The target is a polymerase nucleotidyl transferase domain-containing protein.

Target sequence: MSEKSKQGINVCISLHPDSDERVFRLEAADDIARILVDAHDSEFTIRDLVNETGYSRSTVWRAVDFLANIGIAHVRETPQRNYVKIDPEHLQKDDPILAIAQSEYREPIRAFIRRVRSTLADEPAVDDLLGILVFGSVARGEADRKSDIDIFVIIDGDRTTARRRISQVAANLEEQPFDGDRYTFEPFVETPESATRAGEKLYEIFRGGITVYGTERFHEVRKKVMASER

Starting nanobody, numbered sequentially along its chain: DVQLVESGGGLVQAGGSLRLSCAASGFTFMDRIMYWGRQAPGKGREWVSGINPTSGSIAYASSVKGRFTISRDNAKNTLYLQMNNLKPEDTALYYCARRGPYIDGRRTYYWGQGTQVTVSS

In silico complex, binder last:
């Protein structure tokens, strides 16, 4: 009899929902989960979480205990205090496209991602697609029928060739209806080197943008750009 | 084992032509993007040209565009580089290459041993 190898139960939970809907029954658990996700590389003490949320210490502790028991948070115990952080080993990433508030833009952006990935995979001048980030009015949830979908793309390779190929993808998608509507894409294409050089000019784009496709190298570029405003 | 064997290098006068060949084995050649690269004495390796499996997308370094032509014969598992109007600056060891796996988030490449091209003034 074969015993199946179990790695636990995977639960997919949107920790940045578009609405005010509650994810967990306990209000503090929702608030703490958001803090931990937003600062995923940081550890927090119980006092830090009390200061951040305004809940009582006992409420915060109960919420932390709950999040740890379901595998969302990790608690590192020391003789002086406990440190809390997000536990990525037990957290399934939500589909990042769901962070786009206006749902009509989601499928057009999915199509853009799929087409860019396949187009660049066959392009000798481009070694890799590192990341795609939506910004502007779509990222803010304020887009209307006249708004472009502003998209920032980081590639490893020849930027001029990548711009040409991605512009072709954008033009093709503009002729394709999505639920009877047509959408205009405005792609901006950089390399890690050119994005890092432009750093200060790109700070607001990265701060307000929604990453819809990412890699570790994209994250490193983002860190460098975000550090340029200190 | 991926094997790439370059040939066709030699000594040529400026303005002359050479045709390089790369015999490929140990992988499905017709499914792979292929490249030529070169390394001049005392310099790093630079990319020269690339070609996708169907020859439908081709790229050249700006320094060789209009002078060099990459091509492939999938039936013979062979990659070619036609080099015309050669300049002394083209003197280098020329390598055939294929994409390799990602290591530390960066694309690596399998390289051949290279064939020497020397362009005399």
């Amino acid at each position: 009899m074969s015993e199946k190898s179990k790695q636990g139960i995977n639960v997919c939970i949107s920790l940045h929902p578009d609405s005010d809907e509650r994810v967990f029954r306990l209000e503090a658990a929702d608030d703490i989960a958001r803090i931990l996700v937003d600062a995923h590389d940081s550890e927090f003490t119980i006092r830090d979480l009390v200061n951040e949320t305004g809940y009582s210490r006992s409420t915060v502790w109960r919420a932390v205990d709950f999040l740890a028991n379901i595998g969302i948070a990790h608690v590192r115990e020391t003789p002086q205090r406990n440190y809390v952080k997000i536990d990525p080993e037990h957290l399934q990433k939500d589909d990042p496209i769901l962070a786009i508030a206006q749902s009509e833009y989601r499928e057009p952006i999915r199509a853009f991602i799929r087409r860019v990935r396949s187009t660049l995979a066959d392009e000798p001048a481009v070694d890799d697609l590192l990341g795609i980030l939506v910004f502007g009015s779509v990222a803010r949830g304020e887009a209307d029928r006249k708004s472009d979908i502003d998209i920032f793309v980081i590639i490893d390779g020849d930027r001029t060739t990548a711009r040409r190929r991605i512009s072709q993808v954008a033009a093709n998608l503009e002729e394709q209806p999505f639920d009877g509507d047509r959408y205009t894409f405005e792609p901006f294409v950089e390399t890690p080197e050119s994005a890092t050089r432009a750093g200060e000019k790109l700070y607001e784009i990265f701060r307000g943008g929604i990453t819809v496709y990412g890699t570790e190298r994209f994250h490193e570029v983002r860190k460098k750009v975000m550090a340029s405003e200190r | 084992d991926v094997q790439l064997v370059e040939s066709g290098g030699g000594l040529v006068q400026a303005g002359g032509s050479l045709r390089l060949s790369c015999a490929a084995s140990g992988f499905t050649f017709m499914d792979r993007i292929m490249y030529w690269g070169r390394q001049a004495p005392g310099k790093g390796r630079e990319w020269v040209s690339g070609i996708n499996p169907t020859s439908g997308s081709i790229a050249y370094a700006s320094s060789v565009k209009g002078r060099f032509t990459i091509s492939r014969d999938n039936a013979k598992n062979t990659l070619y580089l036609q080099m015309n109007n050669l300049k002394p600056e083209d003197t280098a060891l020329y390598y055939c290459a294929r994409r390799g796996p990602y290591i530390d988030g960066r694309r690596t490449y399998y390289w051949g041993q290279g064939t020497q091209v020397t362009v005399s003034s």

All structures here are computed rather than measured, so read every effect on binding as a prediction.

## Design 1: Ala59Pro

Is the Ala59Pro variant worse at binding than the starting nanobody? Yes, it is predicted to be far worse. Ala59, in CDR2, rests against the target's Ala125, and with proline there the binder has no reliable placement. Proline restricts the backbone and removes an amide hydrogen, which may distort this segment. The start remains the working design.

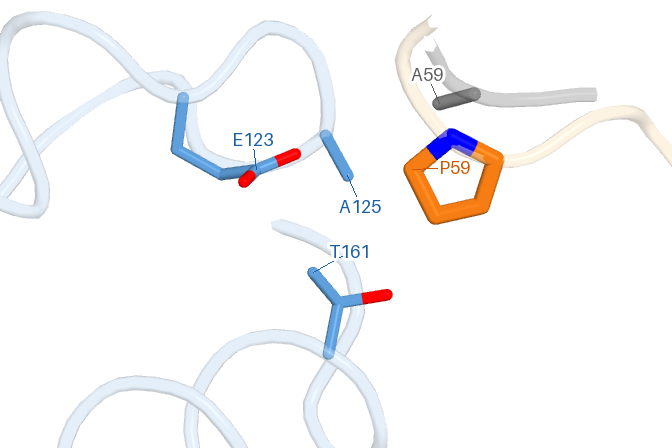
Ala59Pro overlaid on the earlier pose near Glu123, Ala125 and Thr161, with the old side chain gray, the new one orange and these target residues blue. Each close-up shows one of several predicted models, with close polar atoms joined by dashes; the text goes by what most predictions agree on, which may be fewer bonds.

## Design 2: Pro53Thr and Tyr102Ile

What happens when the binder carries Pro53Thr and Tyr102Ile? Predicted binding deteriorates sharply. Pro53 in CDR2 only grazes the target's Asp122, while Tyr102 in CDR3 lies against the target's Asp128 and hydrogen-bonds to it. The variant yields no trustworthy complex, and this comparison alone cannot separate the swaps. The pair is set aside.

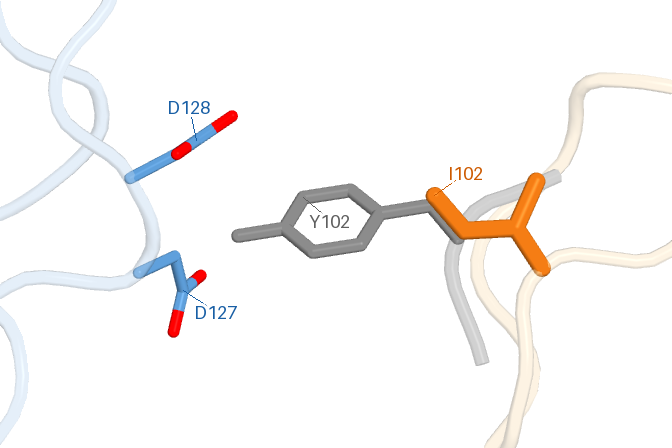
Tyr102Ile overlaid on the earlier pose, beside target Asp127 and Asp128.

## Design 3: Tyr102Ile

What happens to binding with Tyr102Ile alone? It is predicted to rise greatly, and this becomes the working design. Isoleucine gives up the hydrogen bond to target Asp128 but keeps touching it. Two hydrogen bonds appear nearby, linking the binder's Gly105 backbone to target Arg217 and the binder's Arg107 to the backbone of target Asp127. The smaller side chain may let CDR3 settle more closely. By inference, Pro53Thr is the damaging swap in the previous pair.

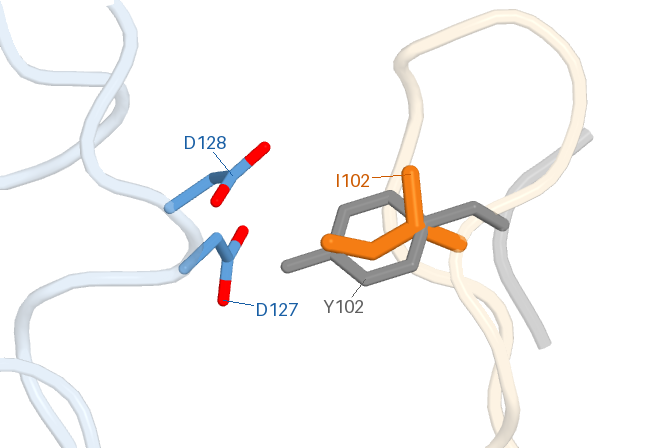
Tyr102Ile beside target Asp127 and Asp128.

## Design 4: Ser57Thr

What verdict would you give Ser57Thr? Unfavorable: modeled binding falls steeply, so serine stays. Ser57 in CDR2 hydrogen-bonds to target Glu123 and sits against target Pro124. Threonine retains a hydroxyl, yet no convincing bound arrangement emerges. Its extra methyl group may crowd the site or alter the loop's shape.

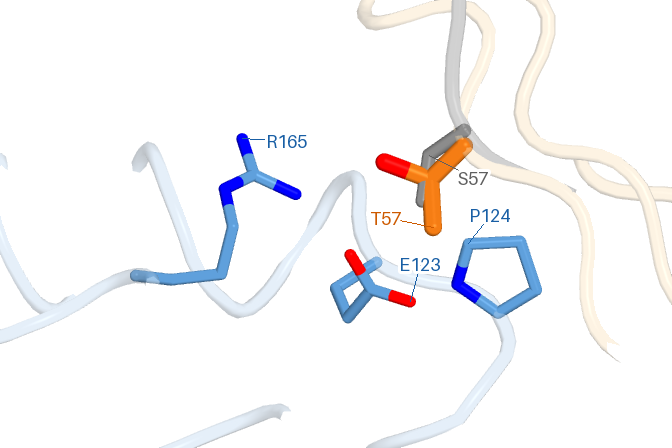
Ser57Thr overlaid on the earlier pose, near target Glu123, Pro124 and Arg165.

## Design 5: Met30Ser, Arg32Tyr and Arg106Tyr

Do Met30Ser, Arg32Tyr and Arg106Tyr improve binding, or are they a liability? They improve predicted binding, and all three join the working design. CDR1 positions 30 and 32 make no lasting target contact before or after. In CDR3, Arg106 presses its positive charge close to the target's Arg217, whereas tyrosine keeps the contact without the repulsion. That is a plausible explanation, though no swap is isolated.

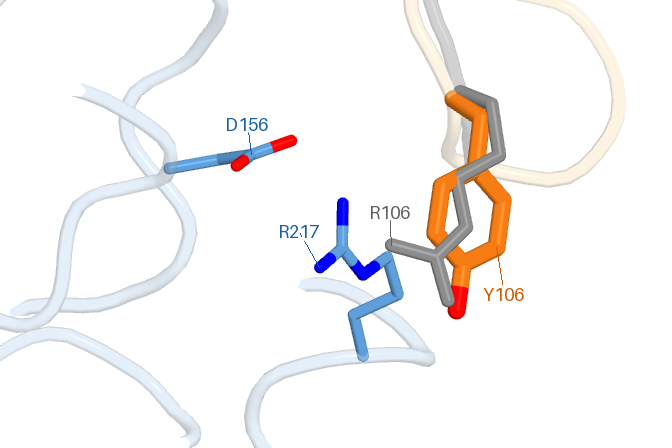
Arg106Tyr near target Asp156 and Arg217.

## Design 6: Asn52Arg and Ala59Trp

Which direction does binding move with Asn52Arg and Ala59Trp? Far downward in the prediction, so neither is kept. Asn52 in CDR2 hydrogen-bonds to target Asp122 and nestles against both it and Pro124, while the binder's Ala59 meets target Ala125. The variant has no dependable docking position. Either larger side chain could be too bulky, even though arginine's charge complements aspartate.

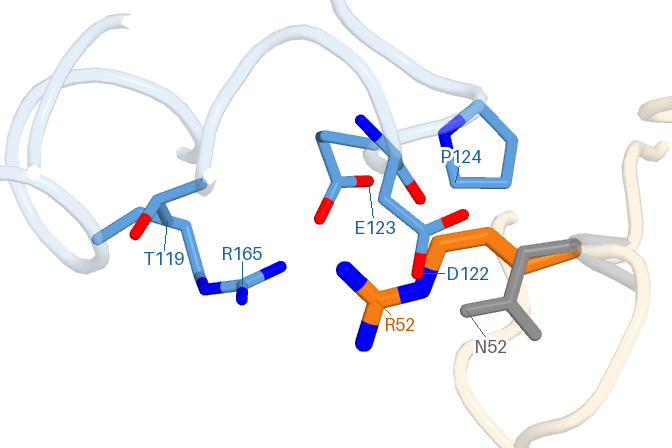
Asn52Arg overlaid on the earlier pose, near target Asp122, Glu123 and Pro124.

## Design 7: Gly56Thr and Tyr109Pro

Is the variant with Gly56Thr and Tyr109Pro worse at binding than the working design? No, it is predicted to be better, and both swaps carry forward. CDR2 position 56 has no persistent target contact in either form. Proline at CDR3 position 109 drops tyrosine's hydrogen bond to target Asp127, and the binder's Tyr35 loses its bond to the backbone of target Pro124. These contacts do not explain the gain, though stiffer loops might.

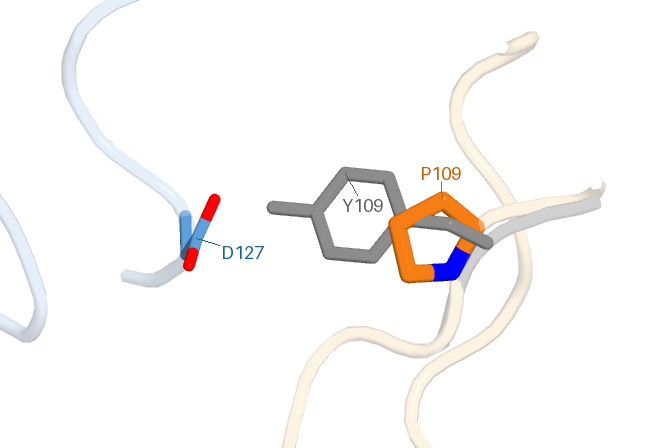
Tyr109Pro beside target Asp127.

## Design 8: Arg99Lys

What happens when the binder carries Arg99Lys? Computed binding deteriorates severely, so arginine stays. Arg99 in CDR3 hydrogen-bonds to the target backbone at Ala121, Glu123 and Val126. Lysine merely brushes the target's Ala121, Val126 and Asp127. It has the same charge, but its single amine probably cannot span the carbonyls that arginine's broad guanidinium group reaches. A new salt bridge between binder Arg107 and target Asp128 does not compensate.

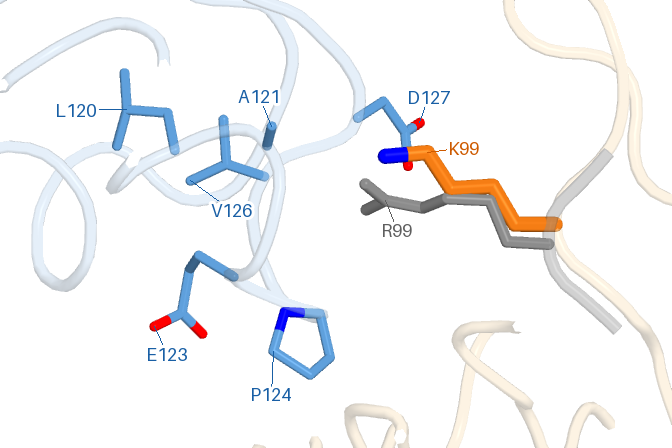
Arg99Lys among target Ala121, Glu123, Val126 and Asp127.

## Design 9: Asn52Gly

What happens to binding in the Asn52Gly variant? It is expected to drop a long way, and the swap is discarded. Glycine has no side chain to replace asparagine's hydrogen bond to target Asp122 or its fit against target Pro124, and the binder's placement becomes uncertain. Added flexibility in CDR2 may contribute.

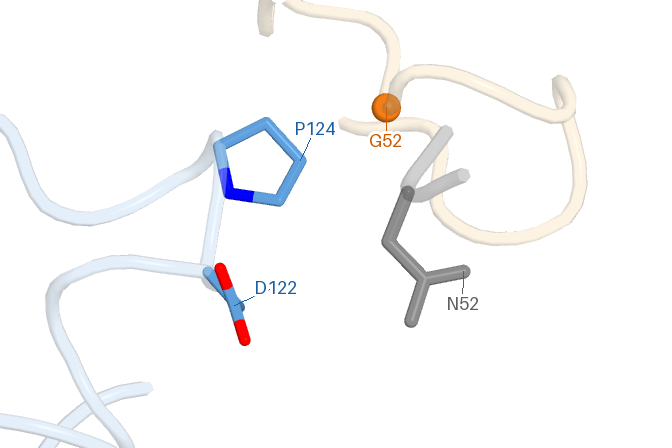
Asn52Gly beside target Asp122 and Pro124.

## Design 10: Tyr35Phe, Asn52Arg and Ser57Ile

What verdict would you give Tyr35Phe, Asn52Arg and Ser57Ile together? Strongly unfavorable for predicted binding, and none is kept. In the working design, CDR1's Tyr35 only skims target Pro124 and Asp127. The binder's Asn52 hydrogen-bonds to target Asp122, and its Ser57 now bonds to both Glu123 and Arg165 of the target. No credible complex forms after the swaps. Disruption of this polar CDR2 network seems likely, but blame cannot be apportioned.

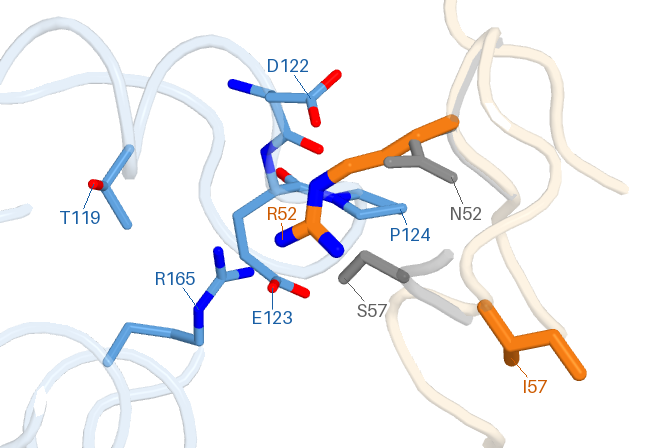
Ser57Ile and Asn52Arg overlaid on the earlier pose, near target Asp122, Glu123, Pro124 and Arg165.

## Design 11: Arg99Lys and Tyr106Arg

Do Arg99Lys and Tyr106Arg improve binding, or are they a liability? They are a large predicted liability, leaving the working design unchanged. Of arginine's bonds to the target backbone, Lys99 retains only the one to Ala121, while Arg106 returns a positive charge beside target Arg217. The binder's Ile102 also parts from target Asp128, and its Gly105 loses the bond to Arg217. A salt bridge from binder Arg107 to Asp128 again appears insufficient.

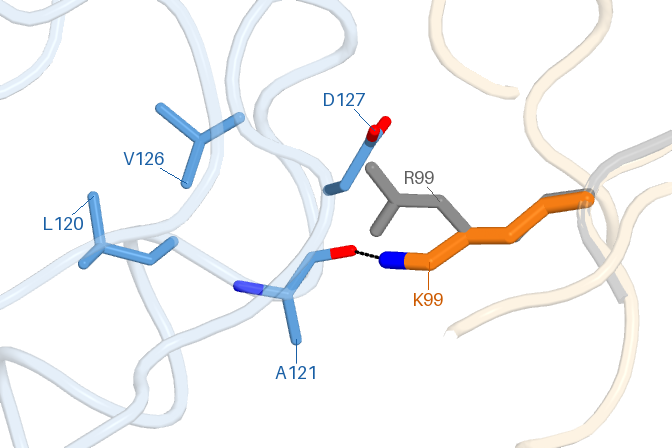
Arg99Lys near target Ala121, Val126 and Asp127, with the old binder overlaid on the new pose.

## Design 12: Arg107Lys

Which direction does binding move with Arg107Lys? Steeply downward, as modeled, so arginine is retained. Arg107 in CDR3 lies against target Asp127 and hydrogen-bonds to its backbone, whereas lysine holds no stable contact. The binder's Gly105 and Tyr106 also lose their hold on target Arg217, suggesting that Arg107 positions this stretch of loop. A new hydrogen bond from binder Tyr35 to Asp127 does not offset the losses.

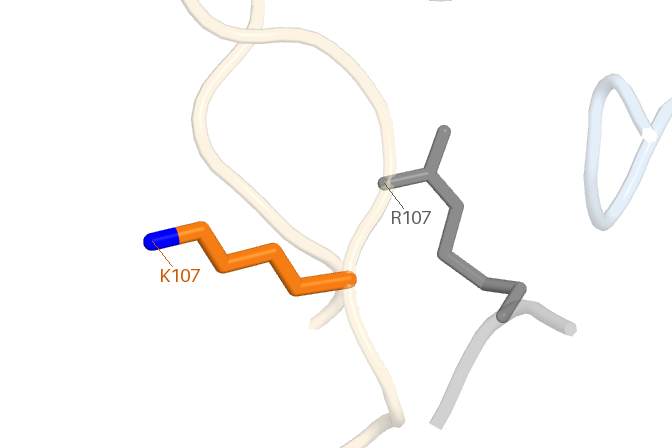
Arg107Lys with the old binder overlaid on the new pose and no target residue near enough to draw.

## Design 13: Ile33Leu and Ser57Asp

Is the variant with Ile33Leu and Ser57Asp worse at binding than the working design? Yes, far worse by prediction, and both swaps are dropped. Ile33 in CDR1 fits against target Asp122 and Pro124, and leucine's different branching may spoil that fit. Aspartate replaces serine's hydroxyl with a negative charge near target Glu123. Either could explain why the variant cannot be placed reliably.

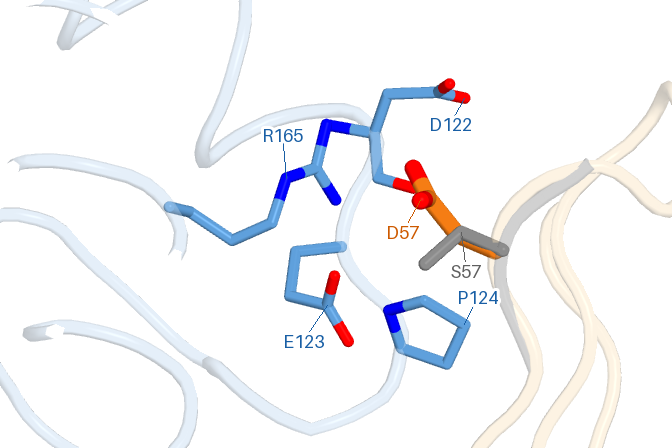
Ser57Asp overlaid on the earlier pose, near target Asp122, Glu123, Pro124 and Arg165.

## Design 14: Ser57Lys and Arg99Gly

What happens when the binder carries Ser57Lys and Arg99Gly? Predicted binding deteriorates greatly, and the working design stands. No well-defined complex emerges. Glycine removes the side chain that grips the target backbone, while lysine puts a long, positive group where serine bonds to target Glu123 and Arg165. Both swaps plausibly hurt.

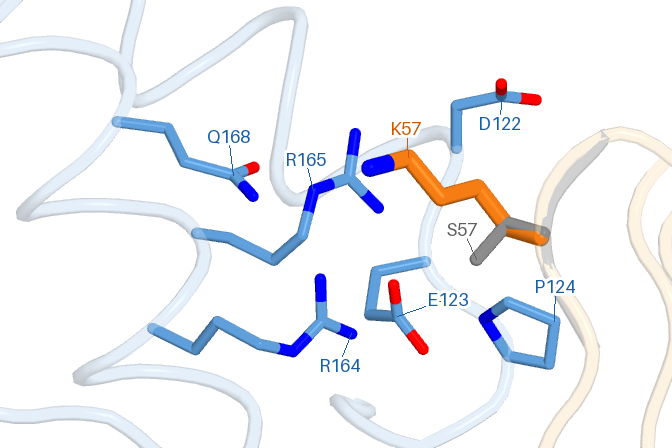
Ser57Lys overlaid on the earlier pose, near target Glu123, Pro124, Arg164 and Arg165.

## Design 15: Ser57Leu, Ile102His and Tyr106Trp

What happens to binding with Ser57Leu, Ile102His and Tyr106Trp? It is predicted to go down, so none is adopted. Leu57 touches target Asp122 and Pro124 but forfeits serine's hydrogen bonds, and binder Asn52 loses contact with Pro124. His102 adds a hydrogen bond to target Asp128, and Trp106 stays against target Arg217. The binder's Tyr35 gains a bond to target Asp127, and its Asp104 meets target Glu216, bonding backbone to backbone. The CDR2 losses may outweigh these gains.

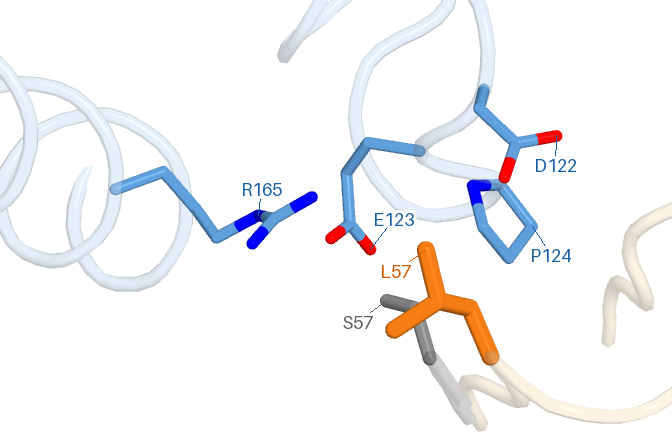
Ser57Leu near target Asp122, Glu123, Pro124 and Arg165.

## What the predictions favor

The best overall is design 7, predicted to bind far better than the start, with a confidently modeled interface. It carries Met30Ser, Arg32Tyr, Gly56Thr, Tyr102Ile, Arg106Tyr and Tyr109Pro.

Final sequence: DVQLVESGGGLVQAGGSLRLSCAASGFTFSDYIMYWGRQAPGKGREWVSGINPTSTSIAYASSVKGRFTISRDNAKNTLYLQMNNLKPEDTALYYCARRGPIIDGYRTPYWGQGTQVTVSS

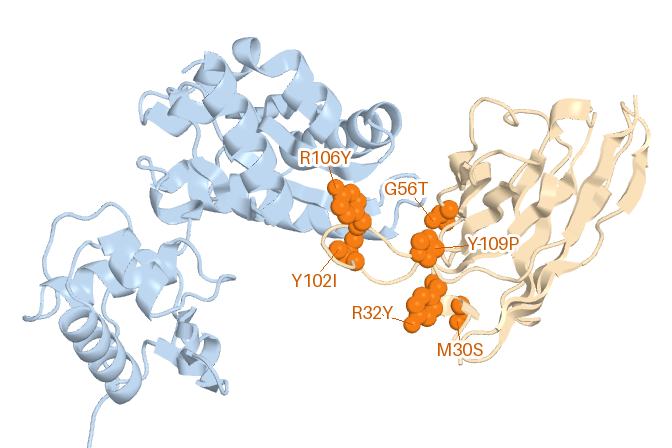
The final complex, with the target pale blue, the binder pale orange and side chains that differ from the start as orange spheres.

The predictions favor a binder that grips the target from Ala121 to Asp128 and also reaches Arg165 and Arg217. In CDR3, that means arginines at 99 and 107 to bond with the target backbone, and isoleucine rather than tyrosine at 102. The binder's Gly105 backbone and a neutral aromatic at 106 suit target Arg217, though the evidence for 106 comes from combined swaps.

Around the target's Asp122 to Ala125, the favored binder residues are small and polar at 52 and 57, namely asparagine and serine, with Ile33 and Ala59 supplying nonpolar contact. The predictions argue against lysine at 99 or 107, glycine at 52, proline at 59 and even threonine at 57. Less directly, they discourage bulk at 52, threonine at 53 and positive charge at 106.